# Side-chain edits in a minibinder against D-aminoacyl-tRNA deacylase

An alanine on a helix of D-aminoacyl-tRNA deacylase from Yarrowia lipolytica marks this site, its small side chain leaving room for a valine and two aromatic rings from a 65-residue minibinder. All structures and binding outcomes here are computed predictions, not laboratory measurements.

Target sequence: MRAVIQRAKSGSVTVDSKIVSQISHGLVVLIGVGHEDTAEDVEKVANKIIKTKLWPSVDGAQQWKQSVLDVGGEVLCVSQFTLFAKVKKGQKPDFHNAAKGPQAKELYDQVLAKIQAALPEGRTVKDGVFGAMMDVALVNDGPVTIQYDTKNDK

Starting binder: EEVVFVVEEKTKSEARAAYEKRLKKYIEKKKKKGENFDESNFSYKMLPFADANLETVYRIFAYLN

A model of the two together, with the target as the first chain:
Amino acid sequence: MRAVIQRAKSGSVTVDSKIVSQISHGLVVLIGVGHEDTAEDVEKVANKIIKTKLWPSVDGAQQWKQSVLDVGGEVLCVSQFTLFAKVKKGQKPDFHNAAKGPQAKELYDQVLAKIQAALPEGRTVKDGVFGAMMDVALVNDGPVTIQYDTKNDK
Amino acid sequence: EEVVFVVEEKTKSEARAAYEKRLKKYIEKKKKKGENFDESNFSYKMLPFADANLETVYRIFAYLN
Repeated sequence: MRAVIQRAKSGSVTVDSKIVSQISHGLVVLIGVGHEDTAEDVEKVANKIIKTKLWPSVDGAQQWKQSVLDVGGEVLCVSQFTLFAKVKKGQKPDFHNAAKGPQAKELYDQVLAKIQAALPEGRTVKDGVFGAMMDVALVNDGPVTIQYDTKNDK
Repeated sequence: EEVVFVVEEKTKSEARAAYEKRLKKYIEKKKKKGENFDESNFSYKMLPFADANLETVYRIFAYLN
């Protein structure tokens, strides 16, 4: 399972010129489900999103000391099968390692459920629309962008 | 909390019914493998989301505690 984790000052998803979800500050996360992914990969990705320390310490003196939970941030997830793109020189992208729609949605929804379990009461995980054409807007904060692949995790 | 499954339906009542049906199947399958659970071992959270037509759908996240 692949994720692109982005530290954000703001984020939103628009479909058909309507905002379907938005966050103030936190993480905008692109999630790609592979055809070999299981519940183990769900847990690894969800834990990486929740636990990775991408914010400075409370006093601002030290970098990489606080998680999204520590800073009271929100989490906006977006399904992105194109994270499995393989591009050969001068050719169309190949996505054969991406999961099929129903399999991908089931595991993607389980990532949302794992993130939601870690959020405090009254804070809900935000989502786009699975399989739709979406406009994803964010103000990247830093910038800070992390790539994670559960199949290449050391 | 361990994620067990997620169900999605167009109404709250359909989502609850889908949760109950899938949970009973899950418990029965585990009982055949020698694991005993009852419904009190599980919790759920229902949340609204948008579908591809920008209509509200309800997801139930099911957890084993």

The alanine is target Ala113, covered by Val3, Phe61 and Tyr63 from the binder's strands. Binder Glu8, Arg22 and Arg59 form salt bridges nearby, while Leu47, Phe49, Ala50 and Leu54 reach the target's loops and strands. Each variant is made from and compared with the working design, the best so far.

Variant 1. What does p.Arg59Lys do in the binder's third strand? Result: It gives a better predicted binder and becomes the working design. Like arginine, lysine bridges to target Asp109 and Asp127 while lying near the positive Lys105. Binder Glu1 also gains a backbone hydrogen bond to target Lys114. Lysine's compact charged group may fit these mixed charges better, though its unchanged partners leave the reason open.

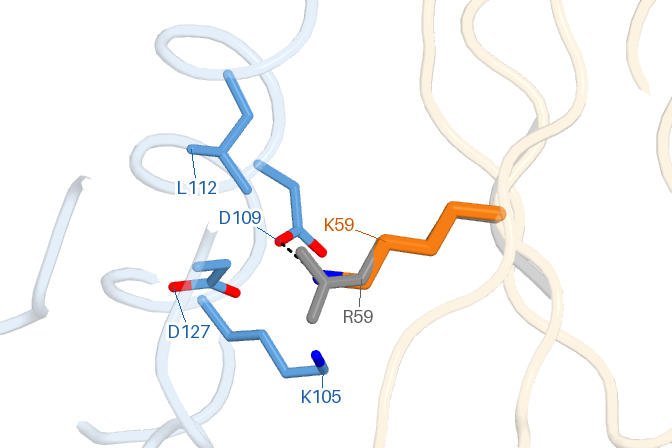
The p.Arg59Lys edit, old side chain gray and new orange, with target Lys105, Asp109, Leu112 and Asp127 in blue. Dashes in these pictures mark polar contacts in a single prediction; the discussion ignores those that don't recur across predictions.

Variant 2. How does p.Lys25Ala + p.Ala50Ile + p.Leu54Gly compare? Result: Predicted binding is about the same, and the working design stays. Helix position 25 has no lasting target partner, and Ile50 rests against target Val20 as alanine does. Gly54 gives up leucine's contacts with target Val15 and Lys18, while binder Glu1 picks up target Ala117. Either the leucine matters little or other changes offset its loss.

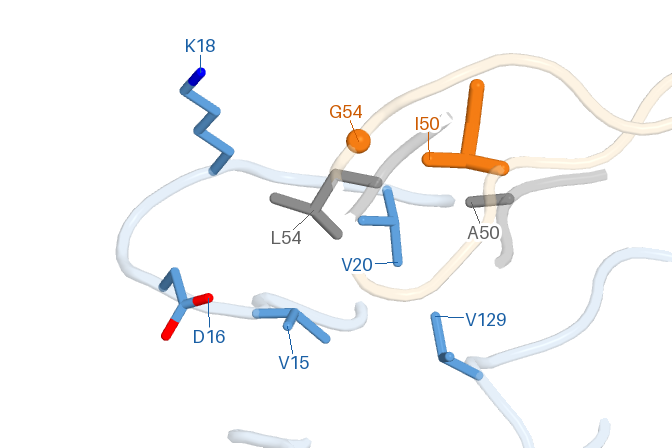
The p.Ala50Ile and p.Leu54Gly edits with target Val15, Asp16, Lys18, Val20 and Val129.

Variant 3. What follows from p.Glu1Val + p.Lys45Ser + p.Ala50Leu + p.Leu54Ile? Result: This is a far poorer predicted binder and is set aside. Beforehand, Glu1 meets target Lys114, Lys45 meets Gln116, Ala50 meets Val20, and Leu54 meets Val15 and Lys18. Afterward the binder cannot be placed reliably, so contacts cannot show which edit is responsible.

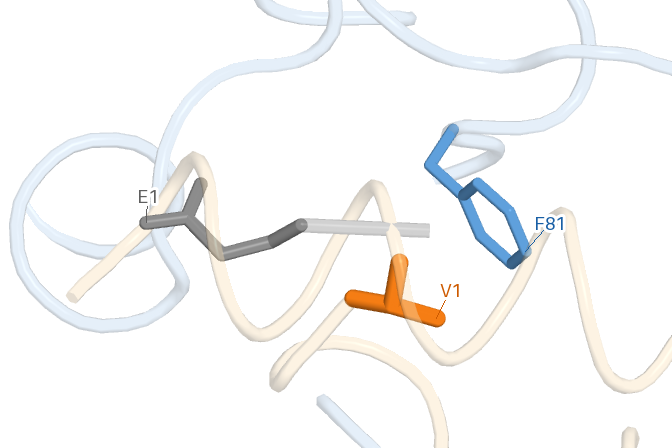
The p.Glu1Val edit with target Phe81, the earlier binder superimposed on the variant.

Variant 4. Where does p.Glu1Arg + p.Val4Ala + p.Ala50Lys rank? Result: It is slightly superior by the score, and all three edits carry forward. At the binder's tip, Arg1 keeps the backbone hydrogen bond to target Lys114 and adds contact with Ala117. Position 4 stays out of the interface, and Lys50, in the second strand, still meets target Val20. The long stems of arginine and lysine can cover nonpolar surface, but no edit earns the credit alone.

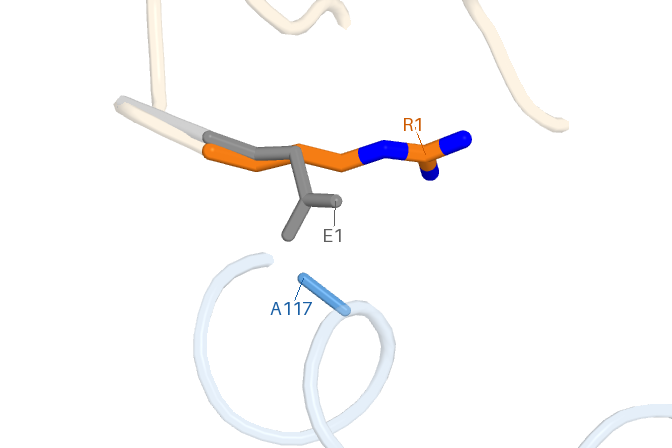
The p.Glu1Arg edit beside target Ala117.

Variant 5. Does the loop change p.Phe37Tyr + p.Asp38Thr + p.Glu39Pro matter? Result: The variant is about level by the score and is not kept. None of these binder positions engages the target steadily before or after, which probably explains why removing two negative charges and adding a rigid proline does so little.

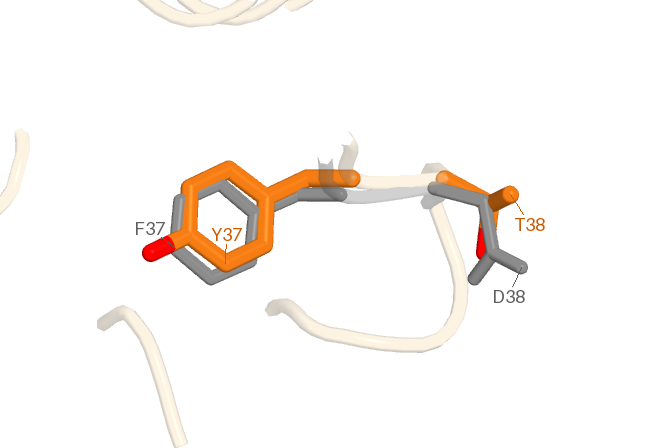
The p.Phe37Tyr and p.Asp38Thr edits, with no target residue near enough to draw.

Variant 6. What is the effect of p.Phe49Ser in the second strand? Result: The edit is predicted to destabilize the complex, so Phe49 stays. Its ring lies against target Asp127, which the short serine hardly reaches. Binder Lys50 also loses its packing with target Val20, as does binder Lys59 with target Asp109. The broad ring may therefore help seat its neighbours as well as cover the target's loop.

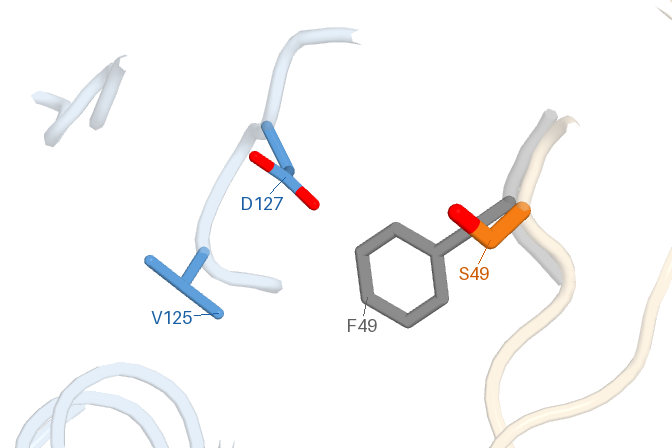
The p.Phe49Ser edit with target Val125 and Asp127.

Variant 7. How does p.Val3Gln + p.Asp51Met + p.Phe61Ile + p.Tyr63Trp fare? Result: It is predicted to bind far more weakly and is dropped. In the working design, Asp51 only grazes target Val129, but Val3, Phe61 and Tyr63 all enclose target Ala113, with Tyr63 hydrogen bonding to its backbone. The variant has no dependable bound arrangement. Altering the shape and polarity of that whole cluster is a plausible cause, though the edits are not separated.

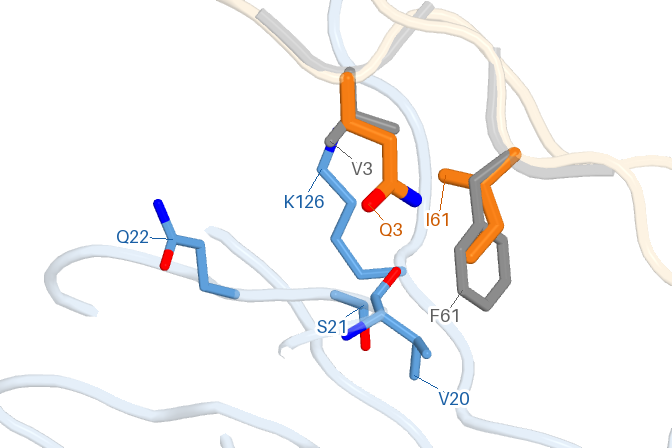
The p.Val3Gln and p.Phe61Ile edits with target Val20, Ser21, Gln22 and Lys126, the earlier binder superimposed on the variant.

Variant 8. What comes of p.Lys30Glu + p.Phe37Tyr + p.Asn53Glu? Result: Predicted binding hardly moves, and the working design stands. These helix and loop positions lack a steady target partner in either form. Elsewhere, binder Leu54 replaces Lys50 against target Val20, and binder Lys45 loses its packing with target Gln116, apparently with little net effect.

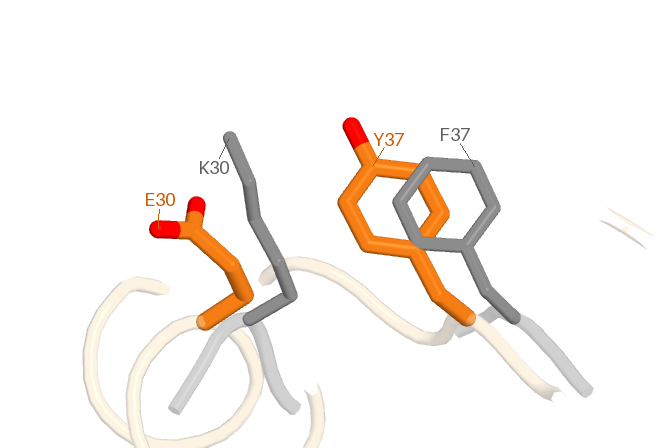
The p.Lys30Glu and p.Phe37Tyr edits, with no target residue within drawing range.

Variant 9. Where does p.Lys24Ala + p.Phe37Tyr + p.Asn53Glu + p.Leu54Gly stand? Result: A slightly better predicted binder, it becomes the working design. Positions 24 and 37 remain off the interface. Glu53 brushes target Lys18, Gly54 surrenders the contacts with target Val15 and Lys18, and binder Phe61 now reaches target Val125. A flexible glycine might let the strands settle differently, but it brings no net gain in variant 2, and nothing isolates it here.

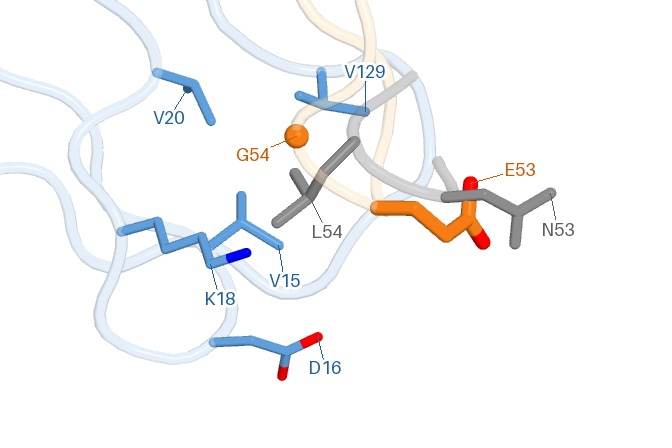
The p.Leu54Gly and p.Asn53Glu edits with target Val15, Asp16, Lys18, Val20 and Val129.

Variant 10. What does p.Lys50Ile do alone? Result: The variant is predicted to bind more weakly, so Lys50 remains. Both side chains lie against target Val20, but with isoleucine, binder Phe61 loses target Val125. The branched residue may shift how the strands sit. Since Ile50 appears without net cost in variant 2, where it replaces alanine, the difference could instead reflect the loss of lysine.

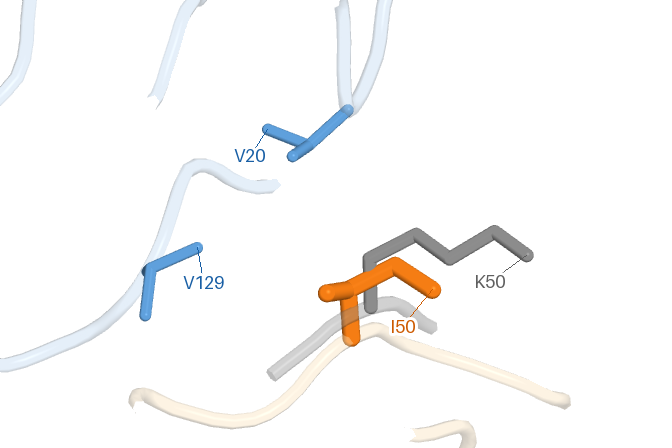
The p.Lys50Ile edit with target Val20 and Val129.

Variant 11. How does p.Leu47Thr + p.Lys50Ile + p.Phe61Trp compare? Result: It is far inferior by the score and is not adopted. Beforehand, Leu47 covers target Gln116 and Thr124, Lys50 meets Val20, and Phe61 nestles among Leu112, Ala113, Gln116 and Val125. The variant's placement is too uncertain to assign contacts. Tryptophan may be too bulky and threonine too small and polar, adding to the cost already seen for p.Lys50Ile.

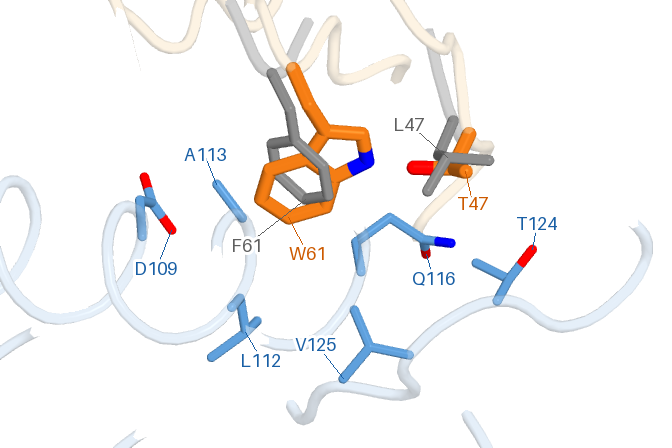
The p.Phe61Trp and p.Leu47Thr edits with target Leu112, Ala113, Gln116, Thr124 and Val125.

Variant 12. What happens with p.Asp51Phe in the second strand? Result: It yields a poorer predicted binder, and Asp51 is retained. Aspartate only skims target Val20 and Val129, whereas phenylalanine sits against Val129. Binder Ala52 now meets target Asp16, but binder Glu53 also comes near that negative residue. Repulsion between the two acids may outweigh the added packing.

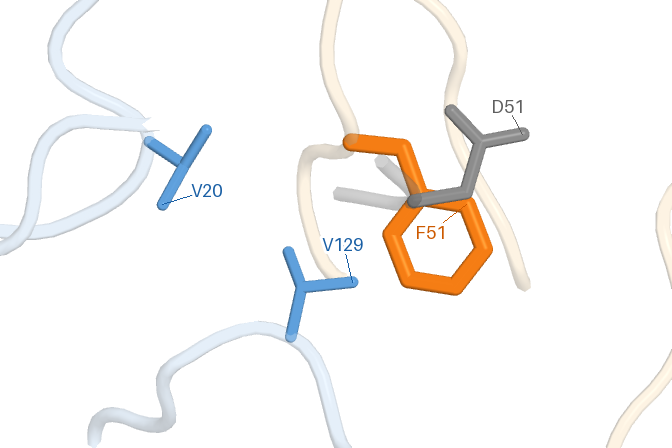
The p.Asp51Phe edit with target Val20 and Val129.

Variant 13. What follows when p.Tyr37Phe + p.Lys50Ala + p.Lys59Arg restores three starting residues? Result: The set is predicted to destabilize the complex and is discarded. Position 37 still has no partner, Ala50 keeps target Val20, and Arg59 keeps the bridges to target Asp109 and Asp127. Binder Phe61 loses target Val125, although binder Glu8 also escapes the like charge of target Asp109. The outcome agrees with the preference for lysine in variant 1, without singling out that edit.

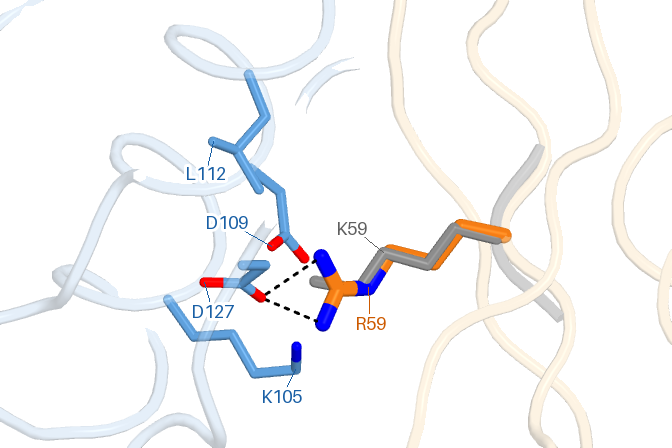
The p.Lys59Arg edit with target Lys105, Asp109, Leu112 and Asp127.

Variant 14. How does p.Arg22His + p.Lys45Tyr + p.Lys50Phe + p.Lys59Arg fare? Result: It is predicted to bind much more weakly, leaving the working design in place. On the binder's helix, the shorter, mostly neutral His22 loses arginine's salt bridge to target Glu106. Tyr45 makes fuller contact with target Gln116, Phe50 keeps Val20, and Arg59 keeps its acidic partners. The lost bridge probably contributes, perhaps alongside the replacement of Lys50 and Lys59.

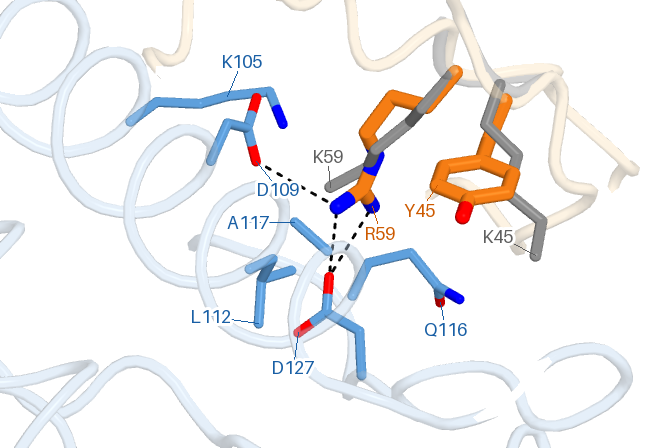
The p.Lys59Arg and p.Lys45Tyr edits with target Lys105, Asp109, Gln116, Ala117 and Asp127.

Variant 15. What is the effect of p.Lys45His + p.Ala52Thr + p.Phe61Ile? Result: The variant is a much poorer predicted binder and is not kept. Lys45 has only glancing contact with target Gln116, as does Ala52 with Val15, Asp16 and Val129, whereas Phe61 fits closely against the target's helix. No trustworthy placement emerges after the edits. Losing the ring is the likeliest cause, and variant 7 shares that edit, but it is never tested alone.

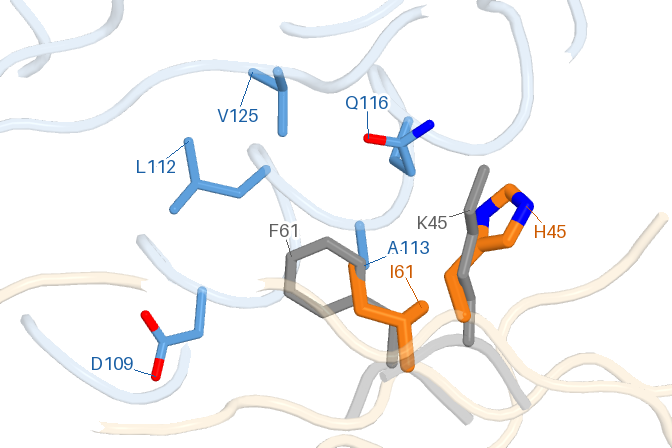
The p.Phe61Ile and p.Lys45His edits with target Asp109, Leu112, Ala113, Gln116 and Val125.

The best design overall is variant 9, a far better predicted binder than the start. It carries p.Glu1Arg + p.Val4Ala + p.Lys24Ala + p.Phe37Tyr + p.Ala50Lys + p.Asn53Glu + p.Leu54Gly + p.Arg59Lys, and its interface is modelled with confidence.

Final binder: REVAFVVEEKTKSEARAAYEKRLAKYIEKKKKKGENYDESNFSYKMLPFKDAEGETVYKIFAYLN

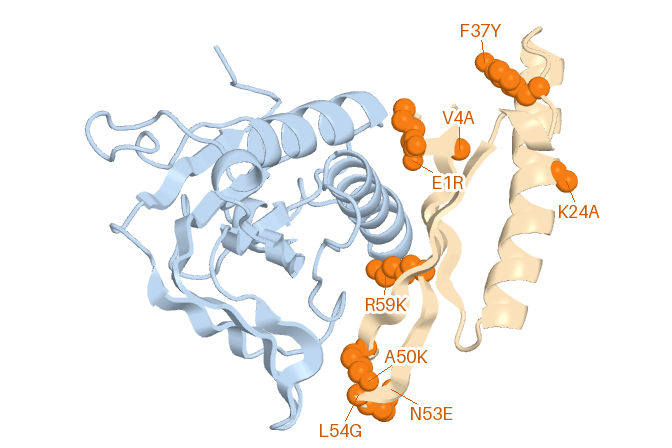
The whole final complex, target pale blue and binder pale orange, with side chains that differ from the start as orange spheres.

For this target, the predictions favor a largely nonpolar cluster around Ala113: a compact valine at binder position 3, phenylalanine at 61 and a hydrogen-bonding tyrosine at 63. Binder Val6, Leu47 and Phe49 extend the packing, and only Phe49 among these six is tested alone. Around them, the favored charges are binder Lys59, in preference to arginine, between target Asp109 and Asp127, binder Arg22 opposite target Glu106, and binder Glu8 opposite target Lys105. At the edges, binder Arg1 holds a backbone hydrogen bond to target Lys114, and lysine suits position 50 better than isoleucine.

The predictions argue against shrinking Phe49 to serine, placing phenylalanine at 51, and combinations that replace Phe61 or Arg22. Extra hydrophobic bulk near target Val20 and Val129 brings no predicted gain, while the binder's loop at 37 to 39 tolerates change and Leu54 appears dispensable.